The target is a MORN repeat-containing protein from Desulfurivibrio. The site is a stretch of strands and adjoining loops, where hydrophobic side chains lie among polar and charged ones. The binder is a nanobody, numbered sequentially along its chain rather than by an antibody scheme.

Target sequence: MGSDTICLPNGTEYSGEMQNDKPHGWGTLVDGSGNRYEGEFKEGKMDGKGTLTQVDGMVYQGEFKDNMFHGKGTLIQPDNCRYDGEFARNRFNGLGRLVQADGSKWEGEFTEGAINGLGTITMPDGQQIPGRFKNGKFETI

Starting nanobody: QVQLQESGGGLVQAGGSLRLSCAASGNPNSFNLEGWYRQAPGKEREFVAAINVFGMPNYADSVKGRFTISRDNAKNTVYLQMNSLKPEDTAVYYCASINGPYWGQGTQVTVSS

All structures and outcomes here are computed predictions, unverified by experiment. Each variant is compared with its parent, the best design so far.

## Variant 1: N29T, F54H

In CDR1, Asn29 grazes target Asp79. In CDR2, Phe54 sits in a pocket of target Leu29, Asp31, Asn35, Arg36, Tyr37, Met46 and Leu52. Predicted binding after N29T and F54H is greatly reduced. No reliable pose emerges, perhaps because polar histidine suits the partly hydrophobic pocket poorly.

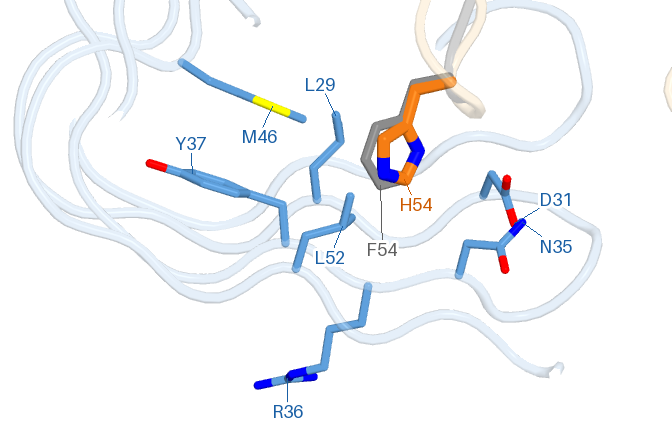
F54H (old side chain gray, new orange) with target residues in blue, including Leu29, Tyr37 and Met46. These views use one predicted model apiece and draw its polar contacts as dashes; a bond that most other predictions lack is treated as absent in the text.

## Variant 2: F31D, I98T, P101Y

Phe31 in CDR1 brushes target Asp56. In CDR3, Ile98 rests against target Phe69 and Asn90, and Pro101 against target Ala114. The modelled interaction suffers. Thr98 and Tyr101 find no steady partners, and Ser97 loses its backbone hydrogen bond to target Arg91. These losses probably outweigh the packing gained elsewhere.

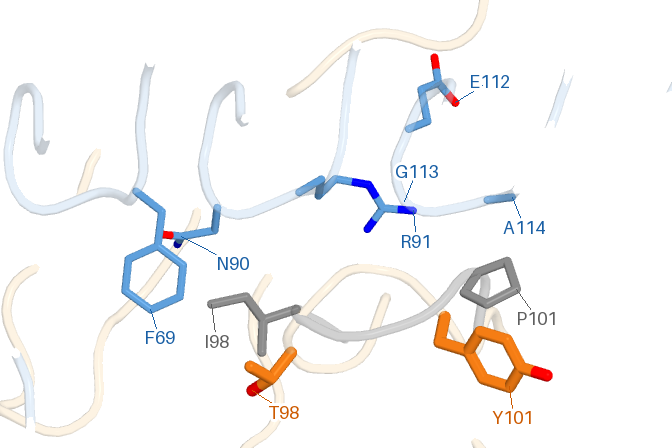
I98T and P101Y with target Phe69, Asn90, Arg91 and Ala114.

## Variant 3: F54V, M56L, I98L

Phe54 fills its pocket, nearby Met56 meets target Leu29 and Asn67, and Ile98 covers target Phe69. According to the model, these substitutions sharply decrease binding. The nanobody cannot be placed with confidence. Valine may be too short for the pocket, though its effect is not isolated.

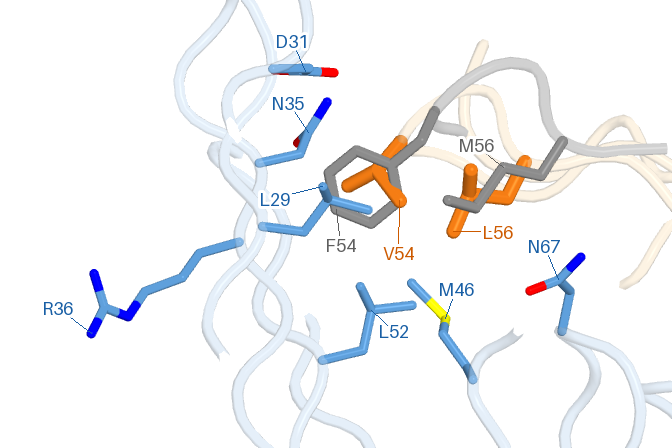
F54V and M56L with target Leu29, Met46, Leu52 and Asn67.

## Variant 4: N58S

Asn58 in CDR2 hydrogen-bonds to the backbone of target Asp66 and lies against target Met68. Predicted binding after N58S is improved, and this variant becomes the parent. Serine keeps both contacts, while Val53 gains packing with target Gln54. A shorter hydrogen-bonding side chain may let CDR2 settle more snugly.

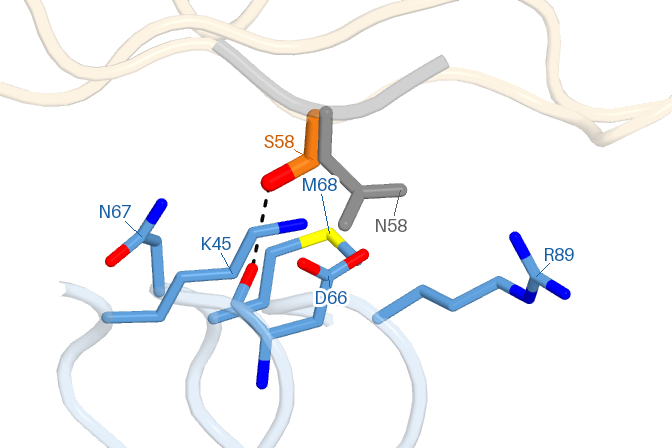
N58S with target Asp66, Asn67 and Met68.

## Variant 5: F31Q, M56S, N99F

Phe31 contacts target Val55 and Asp56, and Met56 spans target Leu29, Met46 and Asn67. In CDR3, Asn99 meets target Leu75 and hydrogen-bonds to target Gln77. The computed interaction weakens. Gln31 and Ser56 make only glancing contacts, while Phe99 reaches target Met58 but cannot form the hydrogen bond. Thinner packing in CDR1 and CDR2 may contribute.

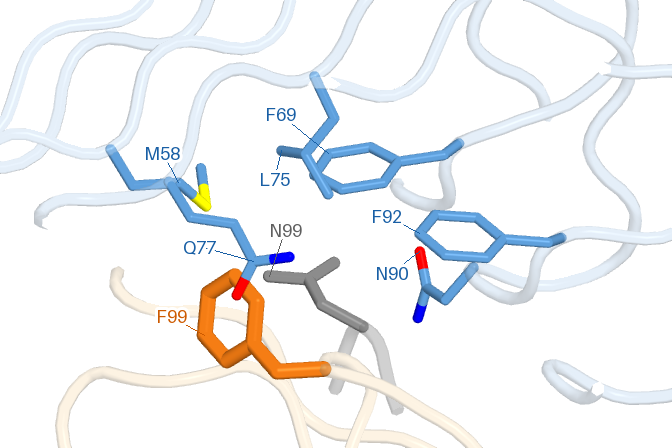
N99F with target Met58, Leu75 and Gln77.

## Variant 6: N52D, P57S

In CDR2, Asn52 skims target Met46 and Asn67, and Pro57 also grazes the latter. The model predicts a large decrease in binding. Asp52 now presses on target Met46, Ser57 makes a backbone hydrogen bond to target Asn67, and binder Lys64 approaches target Lys45. A carboxylate against methionine and repulsion between the lysines are plausible costs.

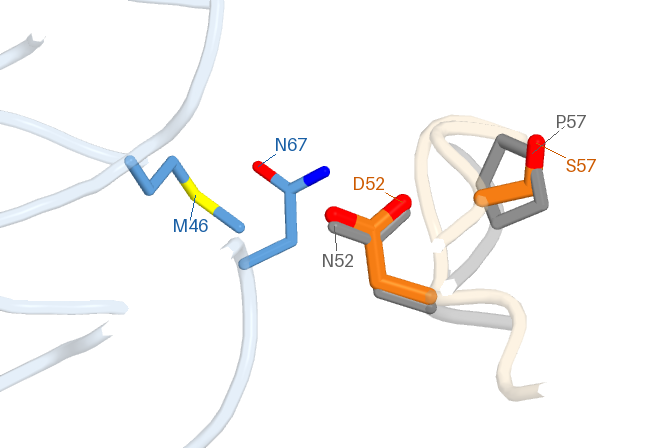
N52D and P57S with target Met46 and Asn67.

## Variant 7: E34Y, V53T, S58H

Glu34 in CDR1 lightly touches target Arg89, Asn90 and Arg91. Val53 meets target Asn35 and Gln54, and Ser58 bonds to target Asp66. Expected binding after these substitutions is much reduced. Thr53 and His58 gain hydrogen bonds to target Gln54 and Arg89 respectively, but Tyr34 has no stable contact. Losing the bond to target Asp66, and that from Gly100 to target Arg91, may outweigh the gains.

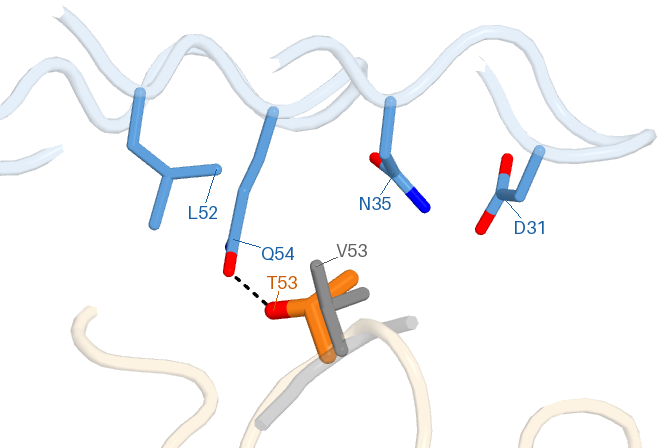
V53T with target Asn35 and Gln54.

## Variant 8: N99P, Y102D

Asn99 contacts target Leu75 and bonds to target Gln77, while Tyr102, also in CDR3, has no steady partner. The predicted interaction benefits, and both substitutions are carried forward. Pro99 keeps the packing and adds target Phe92, and Asp102 grazes target Arg91. Proline's nonpolar ring and rigidity may compensate for hydrogen bonds lost at binder positions 99 and 100, though either substitution could be responsible.

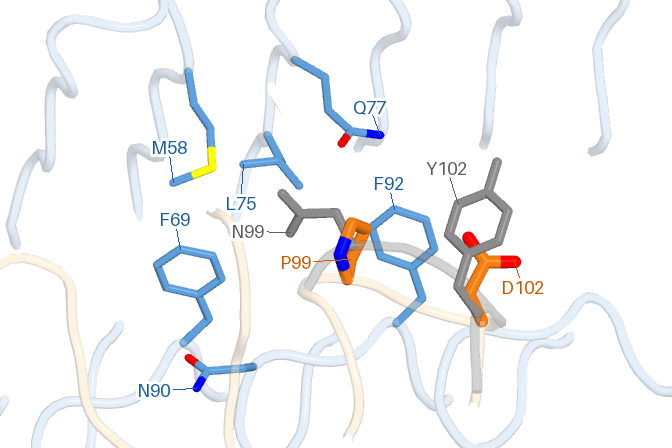
N99P and Y102D with target Leu75, Gln77 and Phe92.

## Variant 9: N29R, M56L, P101T

Asn29 brushes target Asp56 and Pro78, Met56 spans target Leu29, Met46 and Asn67, and Pro101 meets target Ala114. According to the model, binding is about unchanged, so the parent stays. Arg29 bonds to target Gln77 and forms a salt bridge with target Asp79, and Thr101 adds target Gly113. However, Leu56 retains only target Asn67, and Glu34 loses a salt bridge to target Arg91. Gains and losses may cancel.

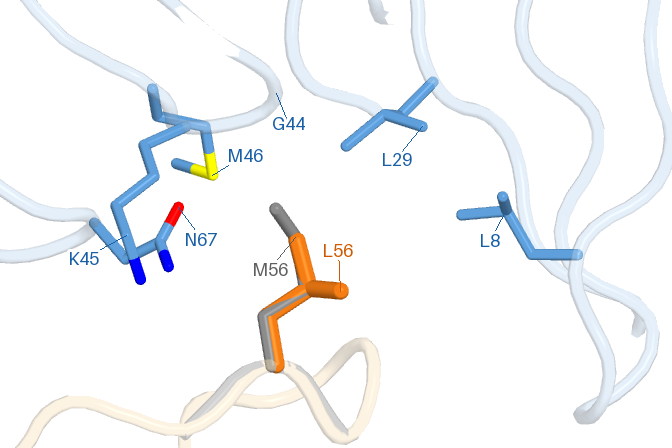
M56L with target Leu29, Met46 and Asn67.

## Variant 10: N52Y

Asn52 has only slight contact with target Met46 and Asn67. Predicted binding after N52Y alone falls steeply. No dependable pose remains, suggesting that the ring lacks room or that asparagine helps shape CDR2.

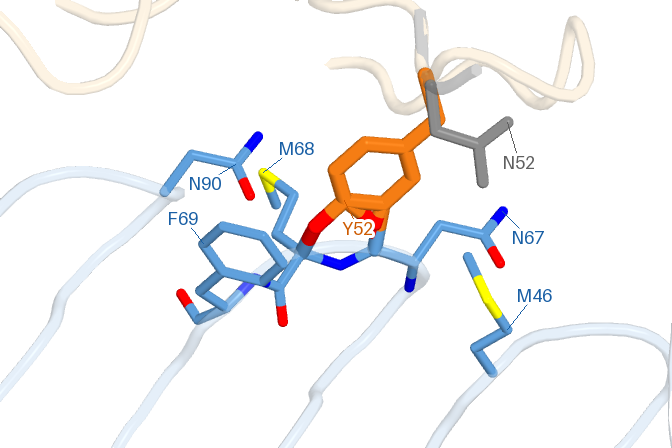
N52Y with target Met46, Asn67 and Phe69.

## Variant 11: S97G, I98G, D102T

The Ser97 backbone bonds to target Arg91, which Asp102 grazes, and Ile98 lies on target Phe69 and Asn90. The modelled interaction benefits, making this the parent. The Gly98 and Gly100 backbones now bond to target Arg91, Pro99 forms a backbone-to-backbone hydrogen bond with target Phe92, and binder Leu33 takes over packing against target Phe69. The glycines probably let the CDR3 main chain approach more closely, although D102T may contribute.

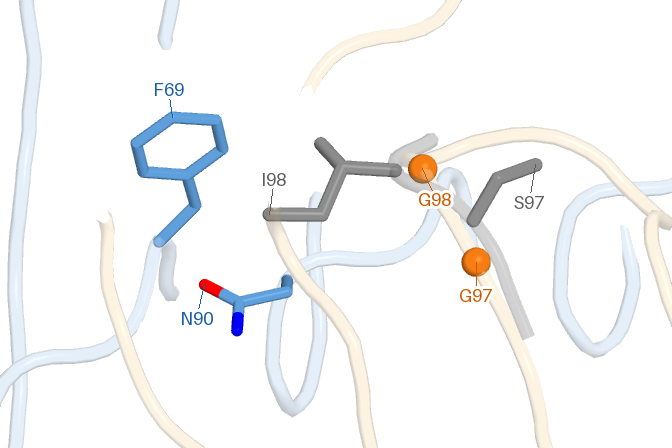
I98G and S97G with target Phe69 and Asn90.

## Variant 12: P28K, F54S, S58D

Pro28 in CDR1 has no lasting contact, Phe54 occupies the pocket, and Ser58 bonds to target Asp66. The model predicts far weaker binding. There is no trustworthy pose. Ser54 would likely leave the pocket empty, and Asp58 could be repelled by target Asp66.

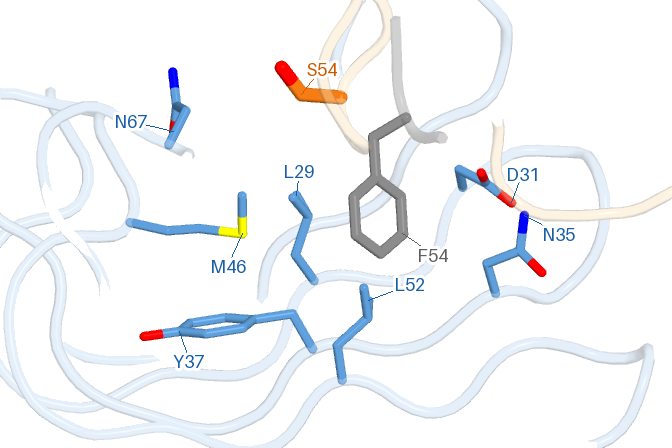
F54S with target Leu29, Tyr37, Met46 and Leu52.

## Variant 13: N52D, M56I, P101I

Asn52 skims target Met46 and Asn67, Met56 packs against both and target Leu29, and Pro101 lies on target Gly113 and Ala114. Computed binding after these substitutions is greatly reduced. Ile56 hardly reaches the target, Ile101 trades its packing for a backbone bond to target Arg91, and Pro57 loses its bond to target Asn67. Poorer packing and the new charge on Asp52 may share the blame.

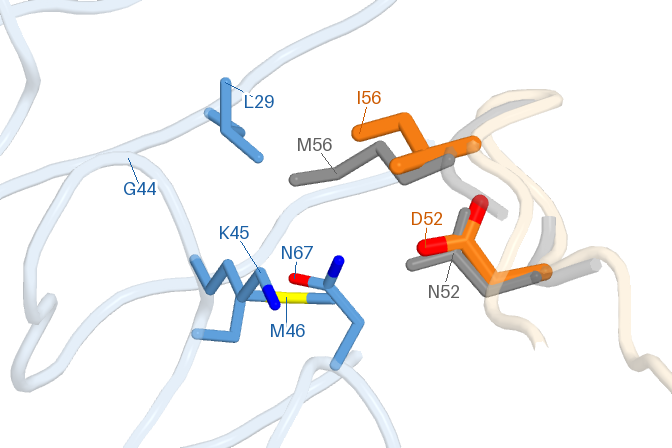
M56I and N52D with target Leu29, Met46 and Asn67.

## Variant 14: A96P

Ala96, at the base of CDR3, just reaches target Arg91. The predicted interaction suffers. Proline keeps that light touch, while distant Val53 loses target Gln54. Local contacts do not explain the result, though proline may strain the backbone.

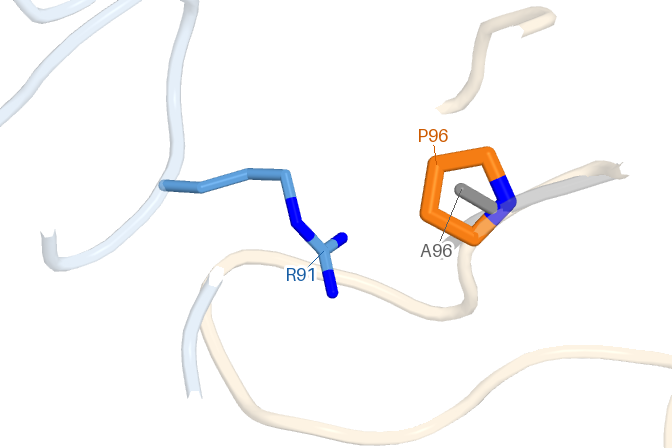
A96P with target Arg91.

## Variant 15: F54W, T102Q

Phe54 sits in its pocket and Thr102 brushes target Arg91. According to the model, the pair decreases binding. Trp54 keeps the pocket contacts and adds target Thr12, Gln102 stays peripheral, and Val53 loses target Gln54. The larger ring may nudge CDR2 out of position.

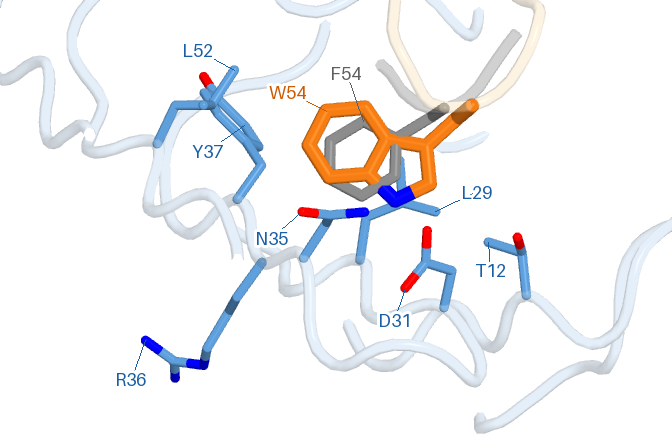
F54W with target Thr12, Leu29 and Tyr37.

## Variant 16: S58I, P99K

Ser58 bonds to target Asp66, and Pro99 rests on target Leu75 and Phe92. Expected binding after S58I and P99K drops sharply. Ile58 packs without the hydrogen bond, and Lys99 turns to target Gln77 and a salt bridge with target Asp79. Binder Leu33, Phe47 and Pro57 also lose contacts, suggesting a broad shift that the salt bridge cannot repay.

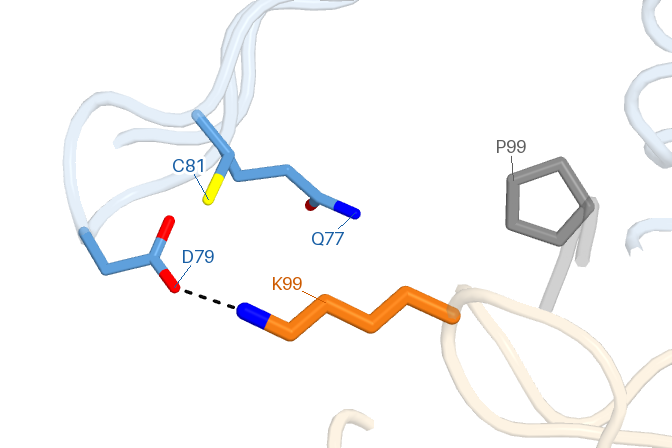
P99K, with the old binder laid onto the new pose, beside target Gln77, Asp79 and Cys81.

## Variant 17: P57A, P101L, T102S

The Pro57 backbone bonds to target Asn67, Pro101 covers target Gly113 and Ala114, and Thr102 grazes target Arg91. The modelled interaction weakens. All three new residues make little or no contact, and Gly100 loses its bond to target Arg91. Despite new packing elsewhere, removing the prolines may loosen both loops.

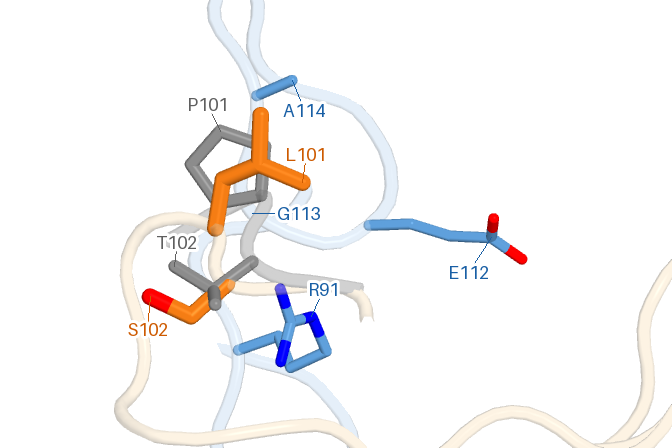
P101L and T102S with target Arg91, Gly113 and Ala114.

## Variant 18: S30N, N52S, F54N

Ser30 in CDR1 brushes target Asp56, Asn52 skims target Met46 and Asn67, and Phe54 fills the pocket. The model predicts a large loss of binding. No convincing pose is found, plausibly because the aromatic anchor is gone, though replacing Asn52 may also matter.

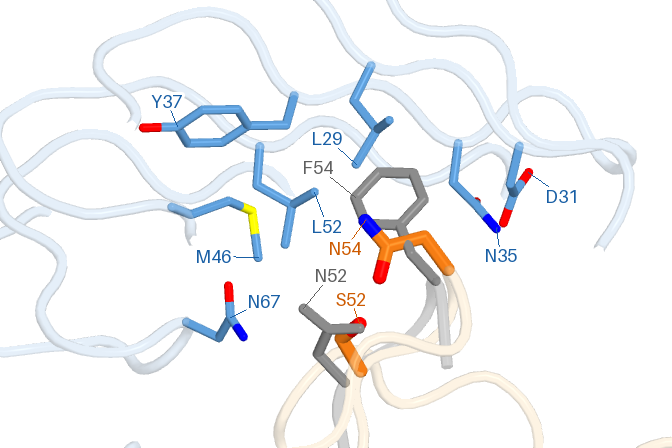
F54N and N52S with target Leu29, Tyr37, Met46 and Asn67.

## The resulting design

Variant 11 is the best overall. It carries N58S, S97G, I98G, N99P and Y102T (by way of Asp102), and is predicted to bind far better than the starting nanobody.

Final sequence: QVQLQESGGGLVQAGGSLRLSCAASGNPNSFNLEGWYRQAPGKEREFVAAINVFGMPSYADSVKGRFTISRDNAKNTVYLQMNSLKPEDTAVYYCAGGPGPTWGQGTQVTVSS

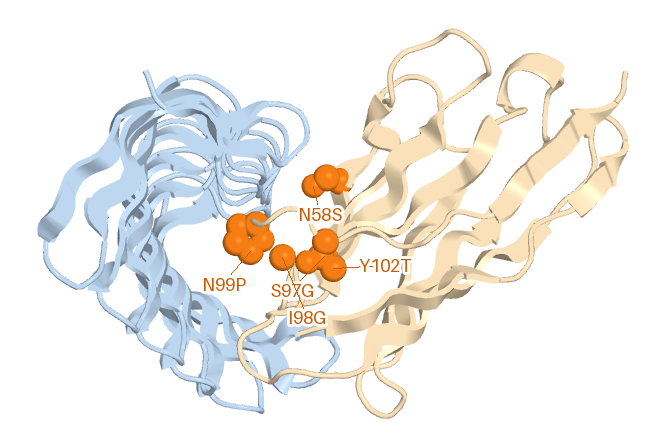
The final complex, with the target pale blue, the binder pale orange and side chains that differ from the start as orange spheres.

## What the target wants

In CDR2, the predictions favor Phe54 in the pocket around target Leu29, Tyr37, Met46 and Leu52. Every variant with a smaller, more polar or larger residue there fares worse, though each carries other substitutions. They also favor Asn52 despite its light contacts, and a small hydrogen-bonding serine at position 58 facing the target's Asp66 backbone. Flexible Met56 packs more widely than its replacements.

In CDR3, they favor a compact Gly97-Gly98-Pro99-Gly100-Pro101 stretch. Its backbone bonds to target Arg91 and Phe92, while its prolines lie against target Leu75, Phe92, Gly113 and Ala114. Hydrophobic support comes from Leu33 on target Phe69, and from framework Phe47 and Trp103 on target Met68 and Arg91 respectively.

The predictions argue against tyrosine at binder position 52 and proline at 96. Less directly, they disfavor aspartate at 52, bulky or acidic residues at 58, lysine at 99 and large side chains at 101. A new salt bridge or hydrogen bond is not expected to help when it displaces the core contacts.